Student: The target is a cyclophilin-like domain-containing protein: MTINVYSNGNTIVFKLNESNASKELYAQLPLSIETENFGNNEKIFYPPIKLSIKNTPVANAKAGTLAYYAPWGDVVMFYKDFGSVRGLYELGSVVSGSENIKNIFGKIEIKKGKL

The starting binder is a nanobody, numbered sequentially along its chain: EVQLVESGGGLVQAGGSLRLFCAASGFTDTGYTQAWLRQAPGKRREWVADIEGGVLAGYADSVKDRFTISRDNAKNTVSLQMNSLKPEDTAIYFCAREKYKQRFTGEIKESELAYWGQGTQVTVSS

In silico complex, binder last:
């Protein structure tokens, strides 16, 4: 499973793992949704339906990690290394466009990737 | 304006139970960590429990398995269920909220708390 994030003319591709949270995010696509900055290392959005963390690995986040923070219910696109906190789960990682994650702003389009 | 008001304190015999409530106003975002702390006579204020997002709770070792923190989002209220109370649980219990949202790191530090209730007395008799 891959997802495409379209932001201001850039495309960023994440490969999702086989977790329940990743499958639930994938099932909500396509999305048109506002992003927020958090800290100096994260771009985040809130999927309309919170993800179940069943069978979802804890994250050890690096630049390019796609994660879910269950306490807030946000999906996190890391553009700098972070590590781990309780409640942070891994959804996948960037496979294309990693240099553009830091430039995400405003409303983005998120779609299922090609085959 | 953020305000927190504690209730539910009182006198109880050892082995008994109490439920404390922290009613919040001036915010609705459950992403802020809310905490219970307590201060026994002559002691420093200590962390008891905290909750983020209504789902992620942490507890001090001394209260683990006896106390349960929970959040009622509809009432904007955080509760502390205290079971199997001991005389050493005698304290003024304060609810508090962090100043800025942050990712949950376990025990929230008192320096990160900016909004406090006035406290409610819990007295556990032997």
């Amino acid at each position: 499973m891959t997802i495409n994030v379209y932001s201001n003319g850039n495309t960023i591709v994440f490969k999702l793992n086989e977790s329940n949270a990743s499958k639930e995010l994938y099932a909500q696509l396509p999305l048109s949704i506002e992003t927020e900055n958090f800290g100096n290392n994260e771009k985040i959005f809130y999927p309309p339906i919170k993800l179940s963390i069943k069978n979802t690995p804890v994250a050890n986040a690096k630049a390019g990690t796609l994660a879910y923070y269950a306490p807030w219910g946000d999906v996190v696109m890391f553009y700098k290394d972070f590590g781990s906190v309780r409640g942070l789960y891994e959804l996948g990682s960037v496979v294309s466009g990693s240099e553009n994650i830091k430039n995400i702003f405003g409303k983005i389009e998120i779609k299922k990737g090609k085959l | 304006e953020v305000q927190l008001v504690e209730s539910g304190g009182g006198l109880v015999q050892a082995g008994g139970s109490l439920r404390l409530f922290c009613a919040a106003s001036g915010f609705t975002d459950t992403g802020y960590t809310q905490a219970w702390l307590r201060q026994a006579p002559g002691k420093r204020r200590e962390w008891v429990a905290d909750i983020e997002g209504g789902v992620l709770a942490g507890y001090a070792d001394s209260v683990k398995d006896r106390f349960t923190i929970s959040r009622d989002n509809a009432k904007n209220t955080v509760s502390l269920q205290m079971n199997s109370l001991k005389p050493e649980d005698t304290a003024i219990y304060f609810c508090a909220r962090e100043k800025y949202k942050q990712r949950f790191t376990g025990e929230i530090k008192e320096s990160e708390l900016a909004y406090w209730g006035q406290g409610t007395q819990v007295t556990v008799s032997s």

Tutor: None of these binders has been made or tested, so every structure and binding effect is a prediction.

Student: The first candidate changes binder Glu52 to Asp in CDR2 and Phe104 to Tyr in CDR3. Glu52 hydrogen-bonds to target Tyr69 and Trp72 and touches Pro71. Phe104 rests against target Arg86, with a backbone hydrogen bond to Tyr69. How does predicted binding stack up against the parent, the best design so far?

Tutor: It falls behind, and no reliable bound structure emerges. The shorter Asp may not reach its partners, but either replacement could be responsible.

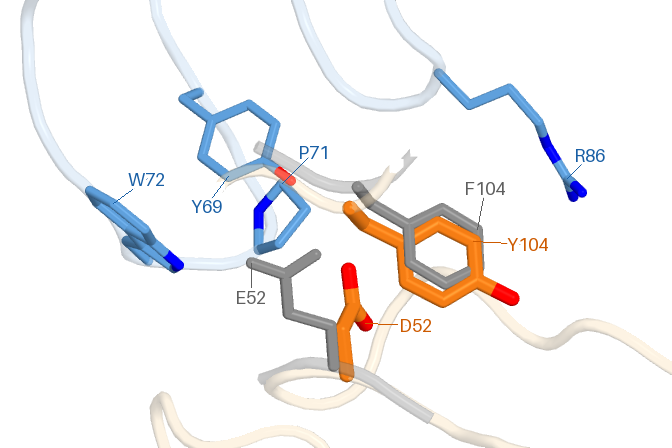
Glu52 to Asp and Phe104 to Tyr, with old side chains gray, new ones orange, and target Tyr69, Pro71, Trp72 and Arg86 blue. These views use one predicted model apiece and draw its polar contacts as dashes; a bond that most other predictions lack is treated as absent in the text.

Student: Take Gly53 to Ser and Lys101 to Glu. The CDR2 glycine grazes target Pro71, and the CDR3 lysine lies against target Trp72. Is this predicted to be a poorer binder?

Tutor: Yes, poorer, and its placement is uncertain. Glutamate may suit the electron-rich tryptophan ring less than lysine does, or serine may crowd the loop.

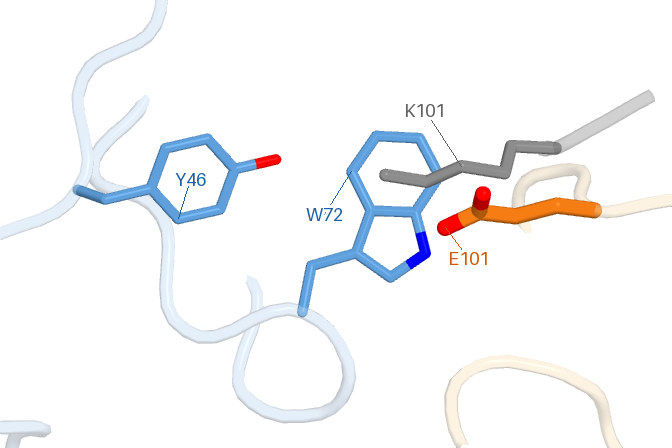
Lys101 to Glu, with target Tyr46 and Trp72.

Student: In CDR2, Leu56 contacts target Pro71 and Arg86, and binder Phe104 leans on that same arginine. Should I prioritize Leu56 to Ile with Phe104 to Gly?

Tutor: Yes, predicted binding rises, making this the parent. Ile56 touches target Pro71, Arg86 and Gly87, while Gly104 keeps the backbone bond to target Tyr69. Target Arg86 trades a hydrogen bond with binder Ala57's backbone for a salt bridge with binder Asp50, and Glu52 eases away from target Trp72. Removing the phenyl ring may let the arginine resettle, though the two effects aren't separated.

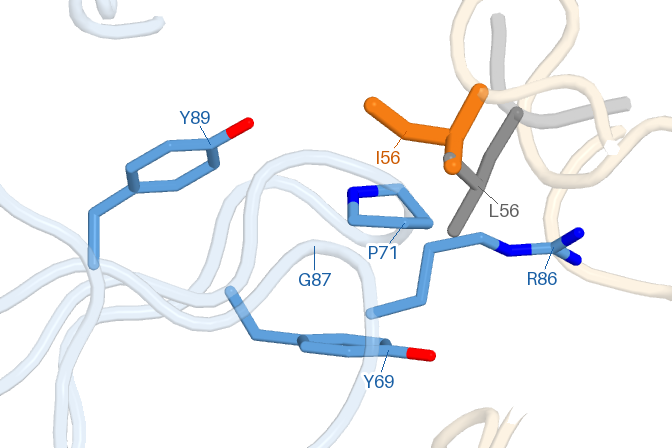
Leu56 to Ile, with target Pro71, Arg86 and Gly87.

Student: What about Asp50 to Leu with Arg103 to Leu? Asp50 makes that new bridge. Arg103, in CDR3, forms salt bridges with target Glu42 and Asp74 and nestles against Phe38, Tyr69 and Trp72. Is weaker binding predicted?

Tutor: Yes, far weaker binding is predicted, with no dependable structure. Leucine is uncharged, so losing the salt bridges is a likely cause.

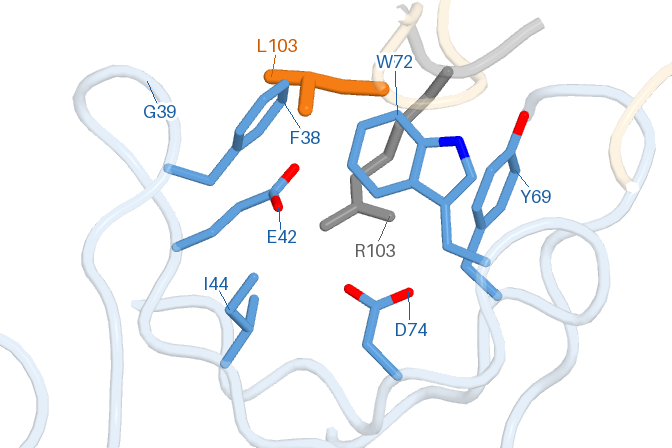
Arg103 to Leu laid onto the parent's pose, with target Phe38, Glu42, Tyr69, Trp72 and Asp74.

Student: Does Arg103 to Leu alone, amid those same acids and rings, weaken predicted binding?

Tutor: It does, severely, again leaving the placement unresolved. This replacement therefore suffices for a large loss. A greasy side chain apparently cannot stand in for arginine's reach and positive charge.

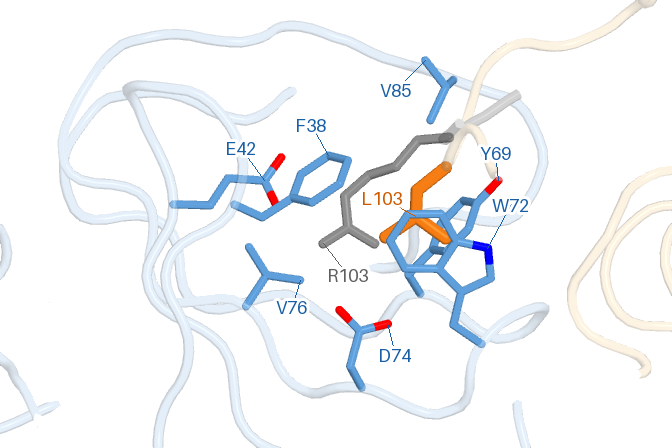
Arg103 to Leu overlaid on the parent's pose, with target Phe38, Glu42, Asp74 and Val76.

Student: Its neighbor Gln102 only brushes target Tyr69 and Trp72. How does Gln102 to Leu compare with the parent?

Tutor: Roughly level in predicted binding, so glutamine stays. Leucine makes the same faint contacts, suggesting that this side chain contributes little.

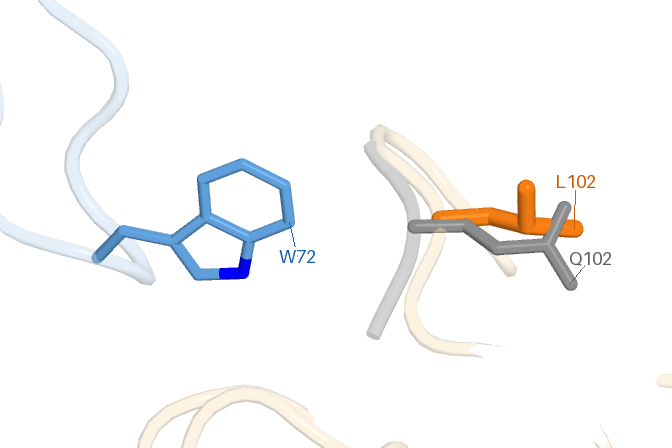
Gln102 to Leu, with target Trp72.

Student: Consider Asp50 to Pro with Glu52 to Lys. Asp50 pairs with target Arg86, while Glu52 hydrogen-bonds to target Tyr69 and touches Pro71. Is this candidate expected to bind more poorly?

Tutor: Yes, much more poorly, and no convincing complex is predicted. Two negative charges vanish and a positive one arrives near the target's arginine, which may repel it. Proline could also distort the backbone.

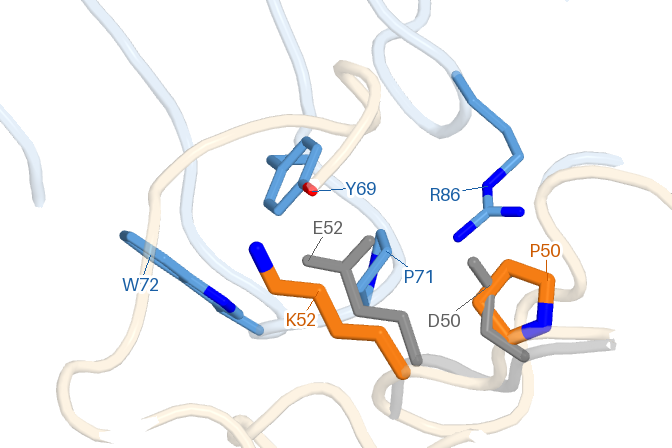
Asp50 to Pro and Glu52 to Lys laid onto the parent's pose, with target Tyr69, Pro71, Trp72 and Arg86.

Student: In CDR1, Gly31 makes a backbone hydrogen bond to target Trp72, while binder Gly53 skims target Pro71. Should I prioritize Gly31 to Phe with Gly53 to Trp?

Tutor: No, predicted binding falls. The new contacts are uncertain, but one or both bulky rings may not fit where glycine sits.

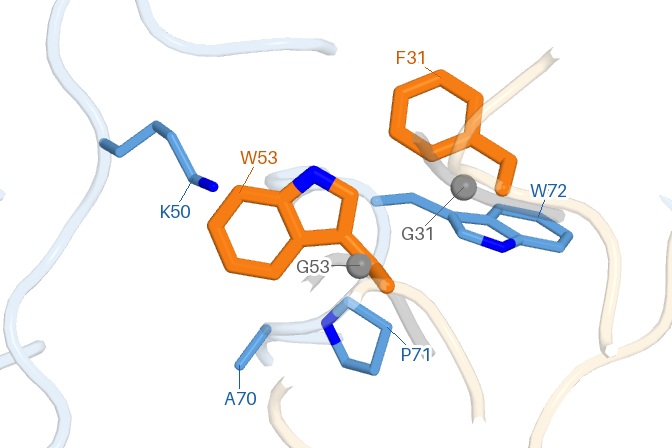
Gly31 to Phe and Gly53 to Trp, with target Lys50, Ala70, Pro71 and Trp72.

Student: And Gly31 to Arg alone, starting from that same backbone bond to target Trp72? Is it expected to bind less well than the parent?

Tutor: No, better binding is expected, and this becomes the parent. Arg31 keeps the bond, lies against target Trp72, forms a salt bridge with Glu36 and hydrogen-bonds to Tyr46. Binder Lys101 also gains contact with target Phe38. The long, positive side chain seems to recruit partners that glycine cannot reach.

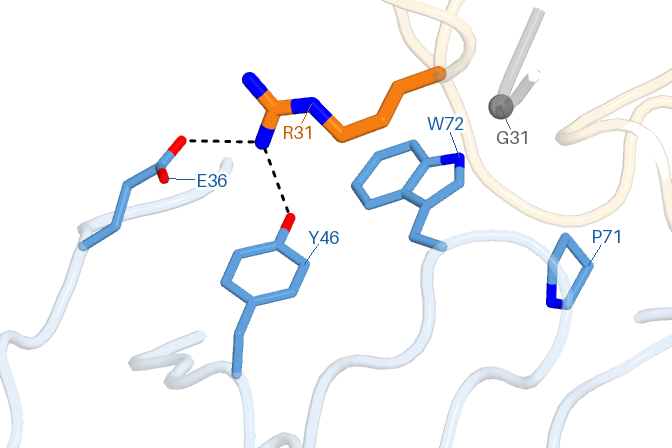
Gly31 to Arg, with target Glu36, Tyr46 and Trp72.

Student: In this parent, Glu52 hydrogen-bonds to target Tyr69 and Trp72 and sits against both rings and Pro71. Does Glu52 to Asp by itself weaken computed binding?

Tutor: Yes, greatly, and the binder has no clear placement. The charge is unchanged and the side chain is one carbon shorter, so reach appears to matter here.

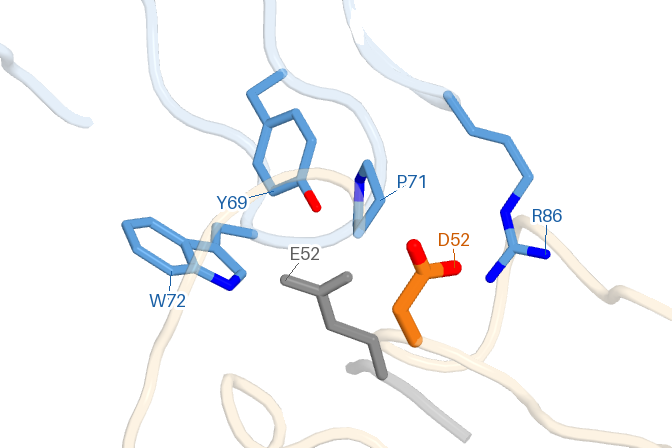
Glu52 to Asp, with target Tyr69, Pro71, Trp72 and Arg86.

Student: Binder Arg103 still bridges target Glu42 and Asp74, and its aromatic contacts now include Phe82. Where does Arg103 to Val stand against the parent?

Tutor: Far behind in predicted binding, without a trustworthy structure. Like leucine, valine cannot pair with the acids, and it probably fills even less of the space between the rings.

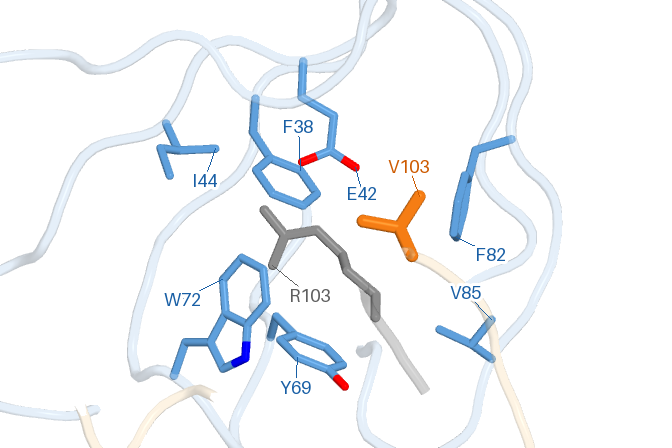
Arg103 to Val laid onto the parent's pose, with target Phe38, Glu42, Tyr69, Trp72 and Phe82.

Student: Next come Arg31 to Ser and Ile56 to Asp. Arg31 engages target Glu36, Tyr46 and Trp72, and Ile56 touches target Pro71. Is this a poorer binder in the predictions?

Tutor: Yes, it is. Ser31 retains the contacts with target Trp72 but loses Glu36 and Tyr46. Asp56 still touches target Pro71 and adds a salt bridge to Arg86, which apparently fails to repay the loss.

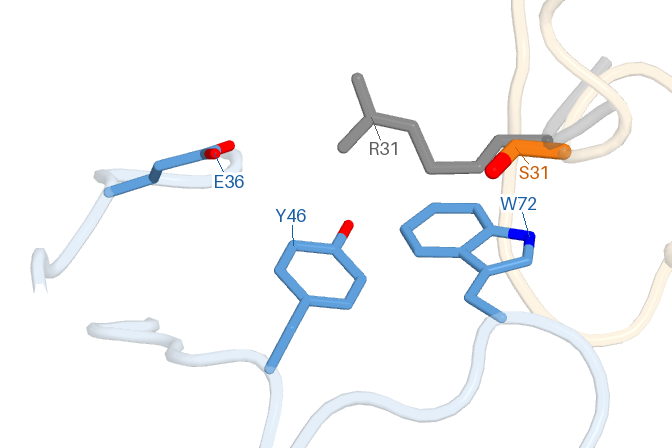
Arg31 to Ser, with target Glu36, Tyr46 and Trp72.

Student: Should I prioritize Glu52 to Lys with Gly104 to Thr? Both old residues hydrogen-bond to target Tyr69, and the glutamate also bonds to Trp72.

Tutor: No, deprioritize it, since computed binding drops. Those bonds disappear, leaving Lys52 only grazing target Pro71, and Thr104 in faint contact with target Tyr69 and Arg86. Lysine's charged tip cannot accept hydrogen bonds as glutamate does, and threonine may displace the loop.

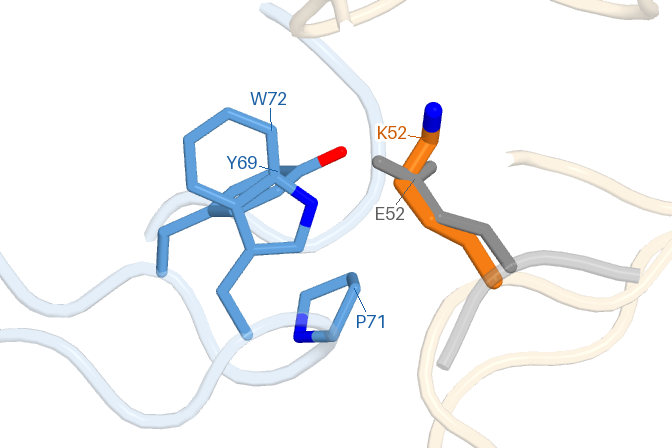
Glu52 to Lys, with target Tyr69, Pro71 and Trp72.

Student: In CDR3, Thr105 and Gly106 each make only slight contact with target Arg86. Would one expect Thr105 to Val with Gly106 to Ser to bind less well?

Tutor: No, one would expect better binding, and both replacements pass into the parent. The Val105 backbone hydrogen-bonds to target Arg86, while Ser106 has no consistent partner on the target. Binder Val55 takes over from Ile56 against target Pro71. Since the new bond uses the backbone, a shift in loop shape is plausible, though neither replacement can be credited alone.

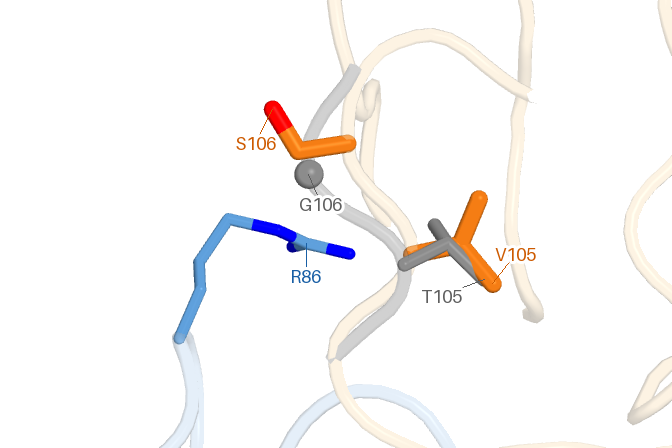
Thr105 to Val and Gly106 to Ser, with target Arg86.

Student: Binder Ile56 now just brushes target Arg86. Does Ile56 to Leu weaken predicted binding?

Tutor: No, it looks unaffected, so isoleucine stays. Leu56 settles against target Pro71 and Arg86, but binder Glu52 loses its snug fit with target Pro71 and Trp72, and these changes may cancel.

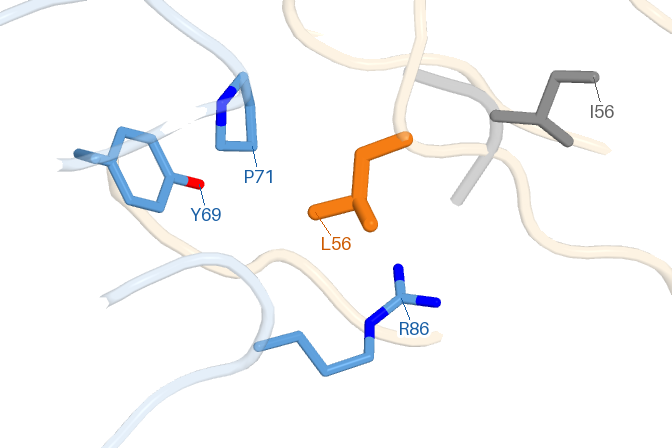
Ile56 to Leu, with target Tyr69, Pro71 and Arg86.

Student: The parent's Glu52 has a salt bridge to target Arg86 besides its bonds to Tyr69 and Trp72, and Gly104 keeps its backbone bond to target Tyr69. How does Glu52 to Trp with Gly104 to Gln stack up?

Tutor: Far behind the parent in predicted binding, with no well-defined complex. Tryptophan removes the carboxylate serving those partners, and either larger side chain may crowd the site.

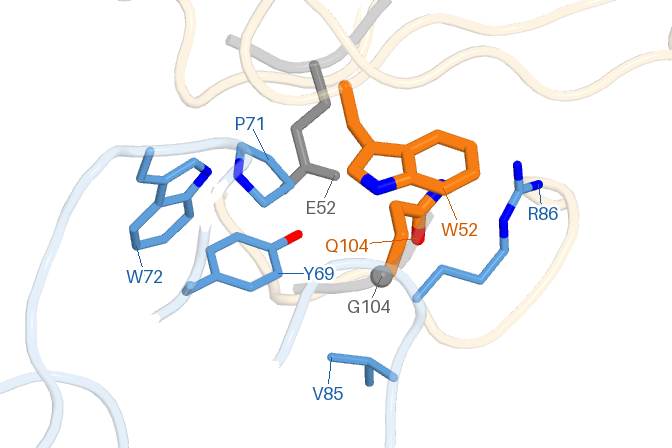
Glu52 to Trp and Gly104 to Gln, with target Tyr69, Pro71, Trp72 and Arg86.

Student: Which design comes out best overall?

Tutor: The one carrying Gly31 to Arg, Leu56 to Ile, Phe104 to Gly, Thr105 to Val and Gly106 to Ser. It is predicted to bind far better than the start, with moderate confidence in the modelled interface.

Its sequence is: EVQLVESGGGLVQAGGSLRLFCAASGFTDTRYTQAWLRQAPGKRREWVADIEGGVIAGYADSVKDRFTISRDNAKNTVSLQMNSLKPEDTAIYFCAREKYKQRGVSEIKESELAYWGQGTQVTVSS

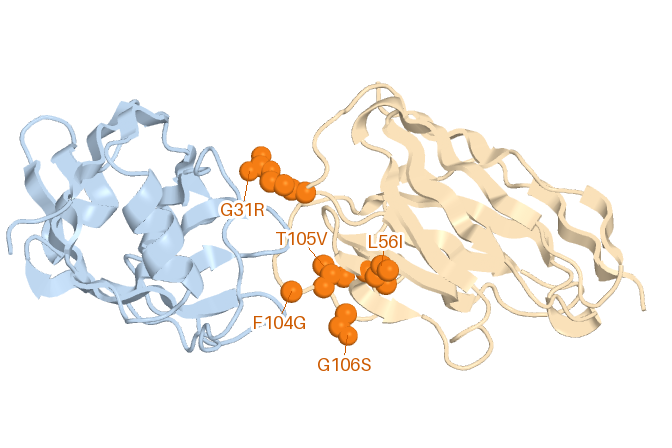
The whole final complex, with the target pale blue, the binder pale orange, and side chains that differ from the start as orange spheres.

Student: So what does this target want from a binder?

Tutor: The predictions favor three long, charged side chains around target Trp72. Binder Arg103 reaches among aromatic rings to target Glu42 and Asp74. Binder Glu52 links target Tyr69, Trp72 and Arg86, and binder Arg31 adds target Glu36 and Tyr46.

In support, binder Lys101 lies against target Phe38 and Trp72, and binder Val55 covers target Pro71. The binder's Gly104 and Val105 offer backbone hydrogen bonds to target Tyr69 and Arg86, respectively, though the evidence for those two residues comes from paired replacements. Binder position 56 accepts Ile or Leu, and 102 accepts Gln or Leu.

Above all, the predictions argue against shortening the binder's Glu52 or exchanging its Arg103 for a smaller hydrophobic residue. Less certainly, because the changes come in pairs, they disfavor losing the acid at 50, lysine or tryptophan at 52, glutamate at 101, bulky rings at 31 and 53, and larger side chains at 104.